The starting design is a 93-residue helical minibinder, modelled against a bacterial glycoside hydrolase. Its second helix makes most of the contact, largely with loops, supported by the first and third. Every structure here is a computer prediction, and effects on binding are judged from those modelled interfaces, not measured.

Target: MVKQENNKMKSRGKSVDKKREKAPEKTVEFTYTAPDAKKVFLAGEFNSWDTRSVPMKKDKKGVWKIKIKLTPGRYEYKFFADDVWVESLPGAEFSYNPFGSQNFIHWVK

Starting design: LEELIERFIEILFNAPSEIRLHYAQMFKGLMLSQAKKQGFSEEKIERLRERLDEFIRLYKSFARENPSDDPEALRRFREETQRHFEELLRELQ

A model of the two together, with the target as the first chain:
């Protein structure tokens, strides 16, 4: 007498606990105009603030660009240009970090 | 640079464990920014970068081995951190 019920549960529902519906990633473009800069990196929450892992590329008009994939949410970021943090982005939303400088905010919808 | 290191150690070791890596990466950028403003040679800046990257690897290893944030392990790592940056300062002279 085996209680091996045949409720073998086809388990379609089992992928449900994986099914915490993850919002799909979106391709997000970050830009920074600095025609005289020689290297610019994007750093932020999405790369643990690493100053080397996300290099940007400058176009012919002096605009640095990078596209990355992010899920919807709020992300703090900064640009690291020629080994110096960019401390001002006119019009950008920001918060202060514990070192007294500004982290900029990007919303991904 | 010495003042930034002292501030960093205080900020890092008084911070919740969840944000320490973030602070370490911010510190790396601040140190590199300061060294550039002070006119360090490219060679010294690269050496500084290498030592900061080494510290971040040490921290990641520490964090992985100490997920409970044991106070005694944290205190020993603080001492290791102090030695690491004392060595760095000597190398930059």

Binder residues Phe8, Ile11, Tyr23, Met26, Phe27 and Leu30 gather around the target's Phe99. The binder's His22, Gln25 and Met26 lie against target Trp49, while its Glu46 and Asp53 form salt bridges with target Arg52. Each mutant is made from the best binder so far, the incumbent.

Q: What comes of changing histidine 22 to tyrosine and methionine 26 to alanine? His22 hydrogen-bonds to target Trp49, and Met26 touches target Trp49, Asn97 and Phe99.

A: Predicted affinity falls, and the mutant cannot be placed reliably. Alanine may leave a cavity, or tyrosine may crowd its neighbours.

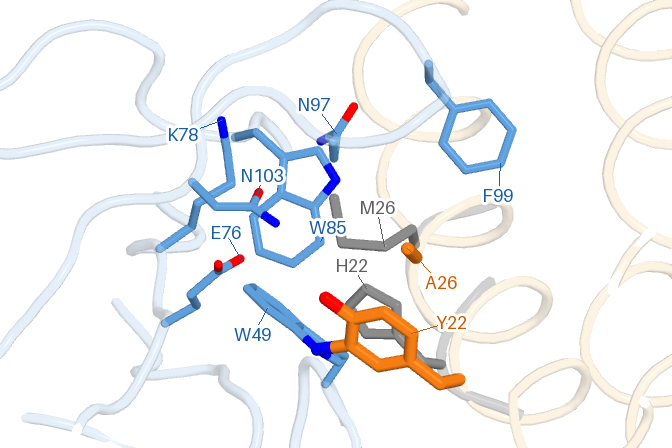
Histidine 22 to tyrosine and methionine 26 to alanine near target Trp49 and Phe99, with old side chains gray, new ones orange and target residues blue. Here and below, any dashes link polar atoms that lie close in one sampled model; only those that persist from model to model count as bonds in the text.

Q: What about arginine 49 to lysine? This third-helix arginine lies against the target's similarly charged Arg52.

A: Predicted affinity holds level. Lysine forms a salt bridge with target Asp83 but approaches target Lys39, perhaps trading one repulsion for another. The incumbent stays.

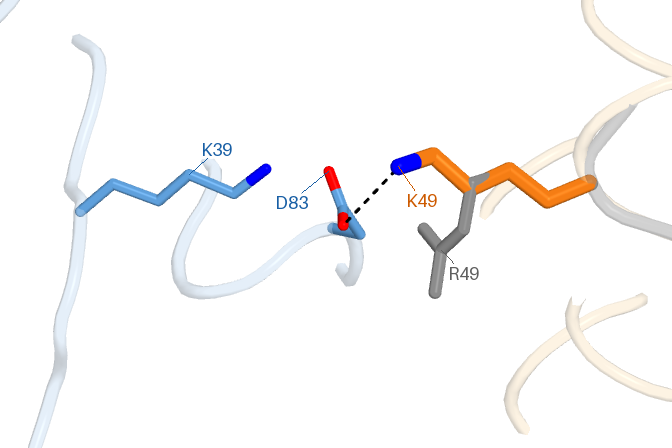
Arginine 49 to lysine near target Lys39 and Asp83, with the old binder overlaid on the new pose.

Q: Does lysine 37 to glutamate matter? Lys37, on the second helix, grazes target Val84.

A: It is expected to make little difference and is not kept. Glutamate finds no steady partner, which may explain why reversing the charge is tolerated.

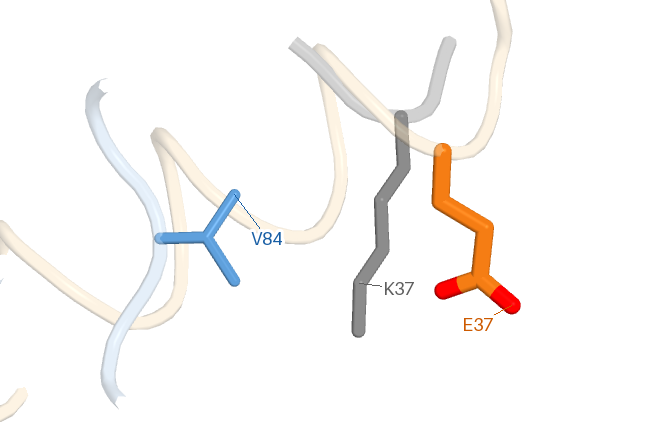
Lysine 37 to glutamate near target Val84.

Q: How does glutamine 25 to arginine fare? Gln25 rests on target Ser48, Trp49 and Asp50.

A: The mutant is expected to bind about as well and is set aside. Arginine hydrogen-bonds to the target's Ser48 backbone and pairs with its Asp50, so the contacts do not explain the lack of gain.

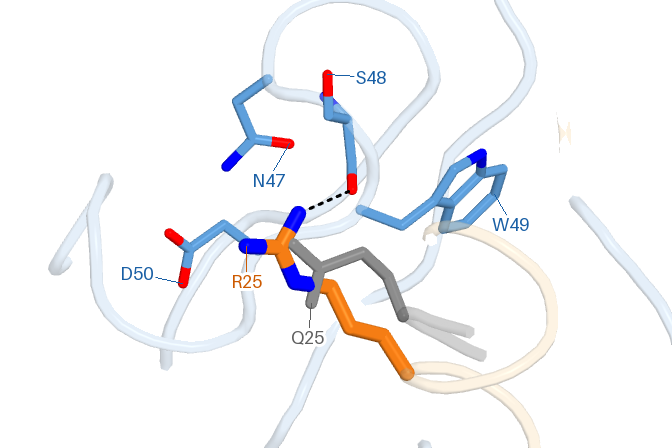
Glutamine 25 to arginine beside target Ser48, Trp49 and Asp50.

Q: And isoleucine 11 to threonine? Ile11 reaches from the first helix to target Phe99.

A: This is expected to hurt, and no dependable binding arrangement emerges. A smaller, polar side chain probably covers the aromatic ring less well.

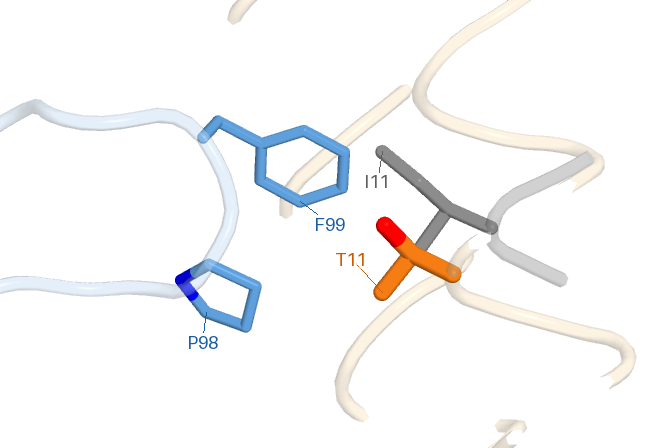
Isoleucine 11 to threonine near target Pro98 and Phe99.

Q: What follows from glutamine 25 to asparagine with lysine 37 to arginine? Gln25 lies along target residues 48 to 50, and Lys37 skims target Val84.

A: Predicted affinity rises sharply, and this becomes the incumbent. Asn25 hydrogen-bonds to the target's Ser48 backbone while still touching its Trp49 and Asp50; Arg37 has no steady contact. Binder Leu21 and His22 now meet target Ser48, and binder Ser33 meets target Val84, though His22 loses its hydrogen bond. The shorter amide may let the helix settle closer, but neither substitution is tested alone.

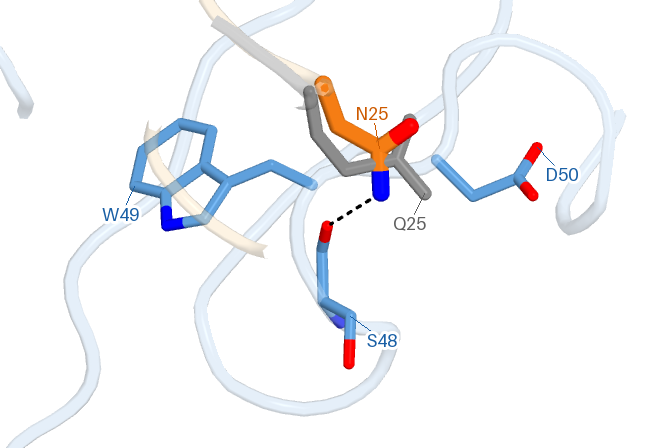
Glutamine 25 to asparagine beside target Ser48, Trp49 and Asp50.

Q: What of tyrosine 23 to valine with glycine 29 to tyrosine? Tyr23 covers target Pro98 and Phe99, while Gly29 sits lightly against target Thr51, Phe80 and Trp85.

A: The mutant is expected to be a far weaker binder, and its placement is uncertain. There may be no room for a ring at 29, and valine may leave the target's proline uncovered.

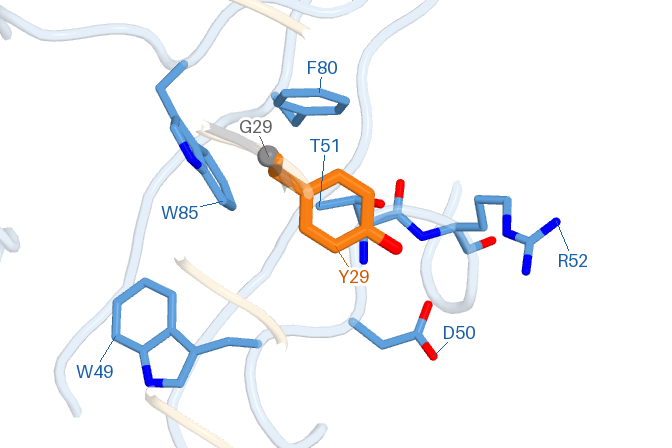
Glycine 29 to tyrosine, overlaid on the earlier pose near target Thr51, Phe80 and Trp85.

Q: How do asparagine 25 to serine and serine 33 to threonine fare? Asn25 bonds to the target's Ser48 backbone; Ser33 touches target Val84 and bonds to the backbone of its Asp83 and Trp85.

A: Predicted affinity drops steeply. Ser25 keeps its hydrogen bond but leaves target Asp50, and Thr33 lacks the Asp83 bond. Binder Leu21 also loses target Ser48, and binder Met26 its hydrogen bond with target Trp85. The helix may sit less snugly, though this pair cannot show which substitution is responsible.

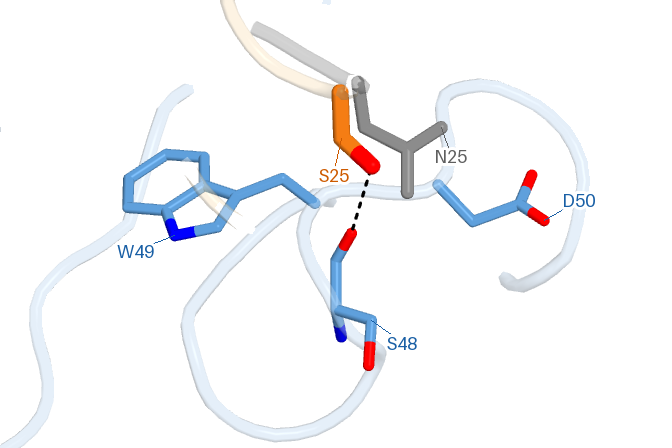
Asparagine 25 to serine beside target Ser48, Trp49 and Asp50.

Q: What does arginine 7 to alanine do? Arg7, on the first helix, brushes target Phe99.

A: Predicted affinity scarcely moves, and arginine stays. Alanine makes no lasting contact, but there seems to be little to lose here.

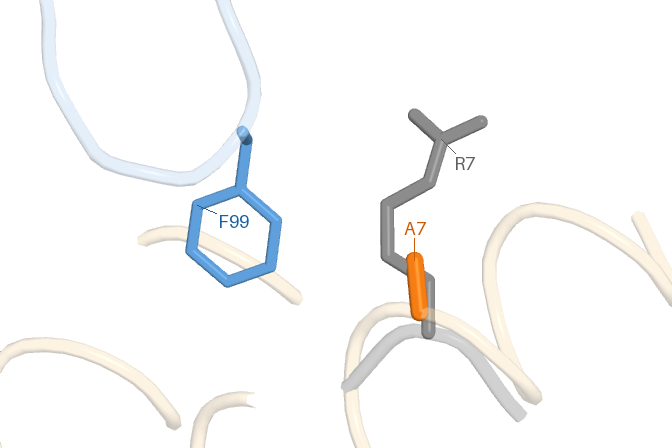
Arginine 7 to alanine near target Phe99.

Q: And leucine 30 to glutamate? Leu30 lies against target Trp85 and Phe99.

A: The substitution is expected to help and is carried forward. Glutamate still touches both rings and adds a salt bridge to target Lys78 and a hydrogen bond to target Ser101. These polar partners probably outweigh the like charge of target Glu87 nearby. Binder Arg37 now pairs with that Glu87, and binder Arg7 bonds to the target's Phe99 backbone.

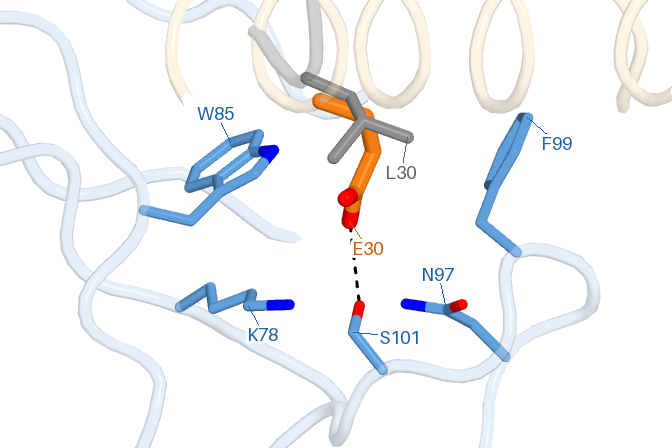
Leucine 30 to glutamate among target Lys78, Trp85, Phe99 and Ser101.

Q: What happens with isoleucine 19 to lysine and serine 33 to threonine? Ile19, on the second helix, has no regular partner; Ser33 touches target Val84 and bonds to the target's Trp85 backbone.

A: This mutant is expected to be a stronger binder and becomes the incumbent. Thr33 keeps both interactions, and Lys19 just reaches target Glu45. Charge attraction might contribute, but the contacts leave the gain largely unexplained. Since threonine is acceptable here, suspicion for the earlier steep drop shifts toward Ser25.

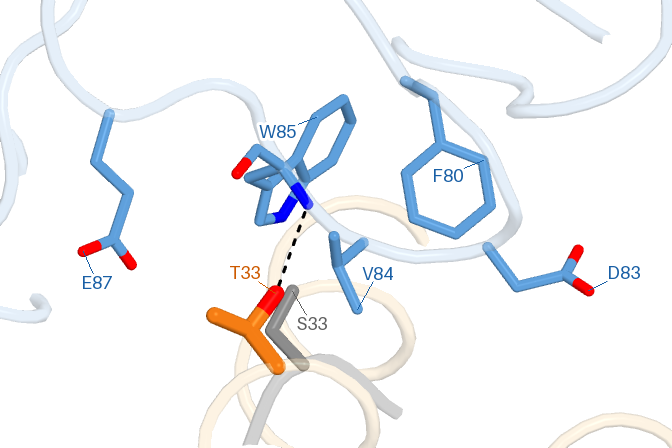
Serine 33 to threonine near target Val84 and Trp85.

Q: How about threonine 33 to tyrosine? Thr33 sits against target Val84, hydrogen-bonded to the target's Trp85 backbone.

A: It is expected to hurt badly. Tyrosine gives up both interactions and lies on target Glu87, which loses its salt bridge with binder Arg37. Binder Asn25 also leaves target Asp50. The ring is probably too large for this close approach.

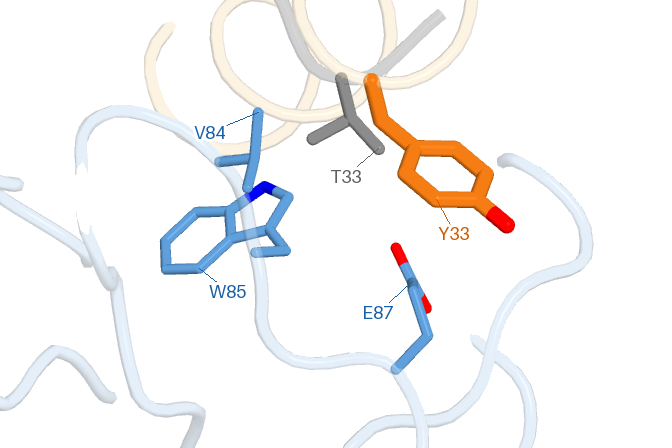
Threonine 33 to tyrosine near target Val84, Trp85 and Glu87.

Q: What results from isoleucine 11 to valine with threonine 33 to isoleucine? Ile11 touches target Pro98 and Phe99, and Thr33 bonds to the target's Trp85 backbone.

A: Predicted affinity falls a long way. Val11 retains both partners, while Ile33 touches target Val84, Trp85 and Glu87 without the hydrogen bond. Losing the hydroxyl is a plausible cause, although valine may share the blame.

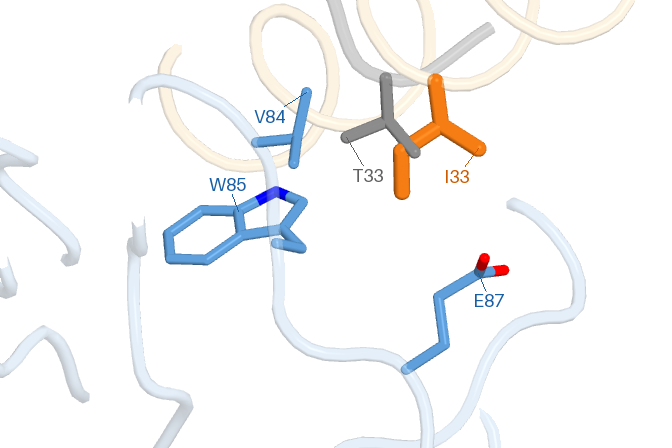
Threonine 33 to isoleucine near target Val84, Trp85 and Glu87.

Q: What about asparagine 25 to aspartate with leucine 32 to valine? Asn25 bonds to the target's Ser48 backbone, and Leu32 lightly touches target Phe80, Asp83 and Val84.

A: A weaker binder is expected. Val32 rests on Phe80 and some contacts form elsewhere, but Asp25 loses the hydrogen bond, and binder Leu21 and His22 leave Ser48. Aspartate lacks the amide's hydrogen-bond donor and may be repelled by target Asp50, though its effect is not isolated.

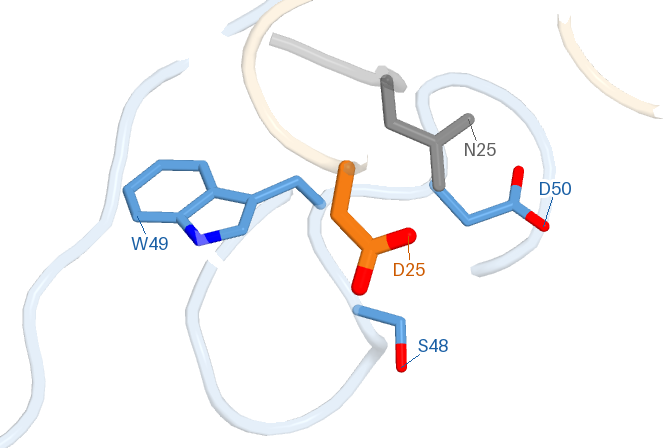
Asparagine 25 to aspartate beside target Ser48, Trp49 and Asp50.

Q: How do leucine 21 to isoleucine and arginine 49 to glutamine compare with the incumbent? There, Leu21 touches target Ser48 and Arg49 pairs with target Asp83.

A: Predicted affinity is much the same, so neither is kept. Ile21 only grazes Ser48, while Gln49 hydrogen-bonds to target Arg52 and Asp83, perhaps offsetting the lost salt bridge.

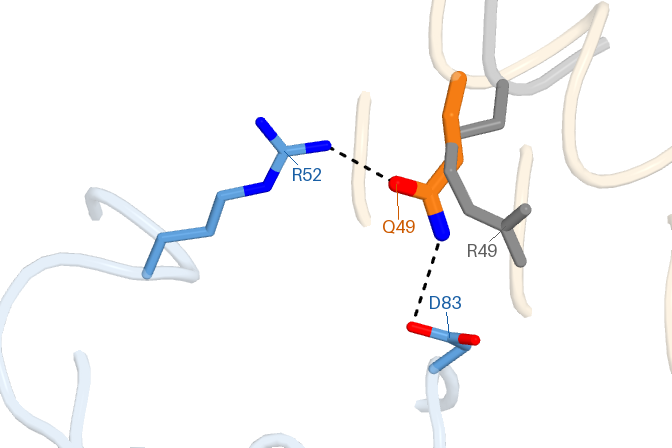
Arginine 49 to glutamine near target Arg52 and Asp83.

Q: What comes of isoleucine 11 to valine with glutamate 30 to arginine? Ile11 meets target Pro98 and Phe99; Glu30 engages target Lys78, Trp85, Phe99 and Ser101.

A: Together they are expected to hurt. Val11 again keeps its contacts, but Arg30 loses both polar partners and hardly reaches the rings. A positive charge probably sits poorly near target Lys78, though a cost from valine cannot be excluded.

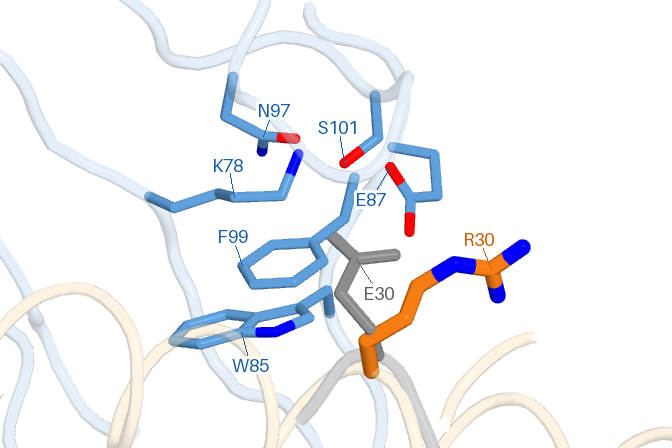
Glutamate 30 to arginine among target Lys78, Trp85, Phe99 and Ser101.

The best design overall combines glutamine 25 to asparagine, lysine 37 to arginine, leucine 30 to glutamate, isoleucine 19 to lysine and serine 33 to threonine. Its interface is confidently modelled, and it is expected to be a far stronger binder than the start.

Final design: LEELIERFIEILFNAPSEKRLHYANMFKGEMLTQAKRQGFSEEKIERLRERLDEFIRLYKSFARENPSDDPEALRRFREETQRHFEELLRELQ

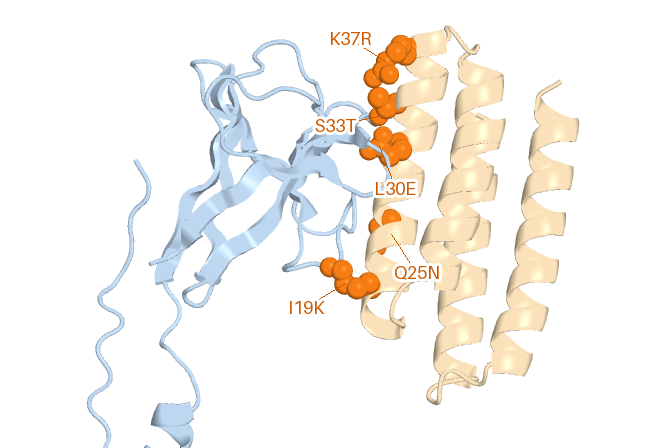
The whole final complex, with the target pale blue, the binder pale orange and side chains that differ from the start as orange spheres.

Against this target, the predictions favor a hydrophobic cover for its Pro98 and Phe99, supplied by binder Phe8, Ile11, Tyr23, Met26 and Phe27, with binder His22 and Met26 against target Trp49. Beside that cover they favor well-fitted polar side chains: asparagine at 25 for the target's Ser48 backbone, glutamate at 30 for its Lys78 and Ser101, and a small hydroxyl-bearing residue at 33 for its Trp85 backbone. Binder Arg37, Arg49 and Asp53 add salt bridges, though position 49 accepts other polar residues.

The predictions disfavor threonine at 11 and a bulky ring at 33. With less certainty, because the substitutions come in pairs, they also argue against shrinking 23 or 26, enlarging Gly29, placing serine or aspartate at 25, putting a positive charge at 30, and removing the hydroxyl at 33.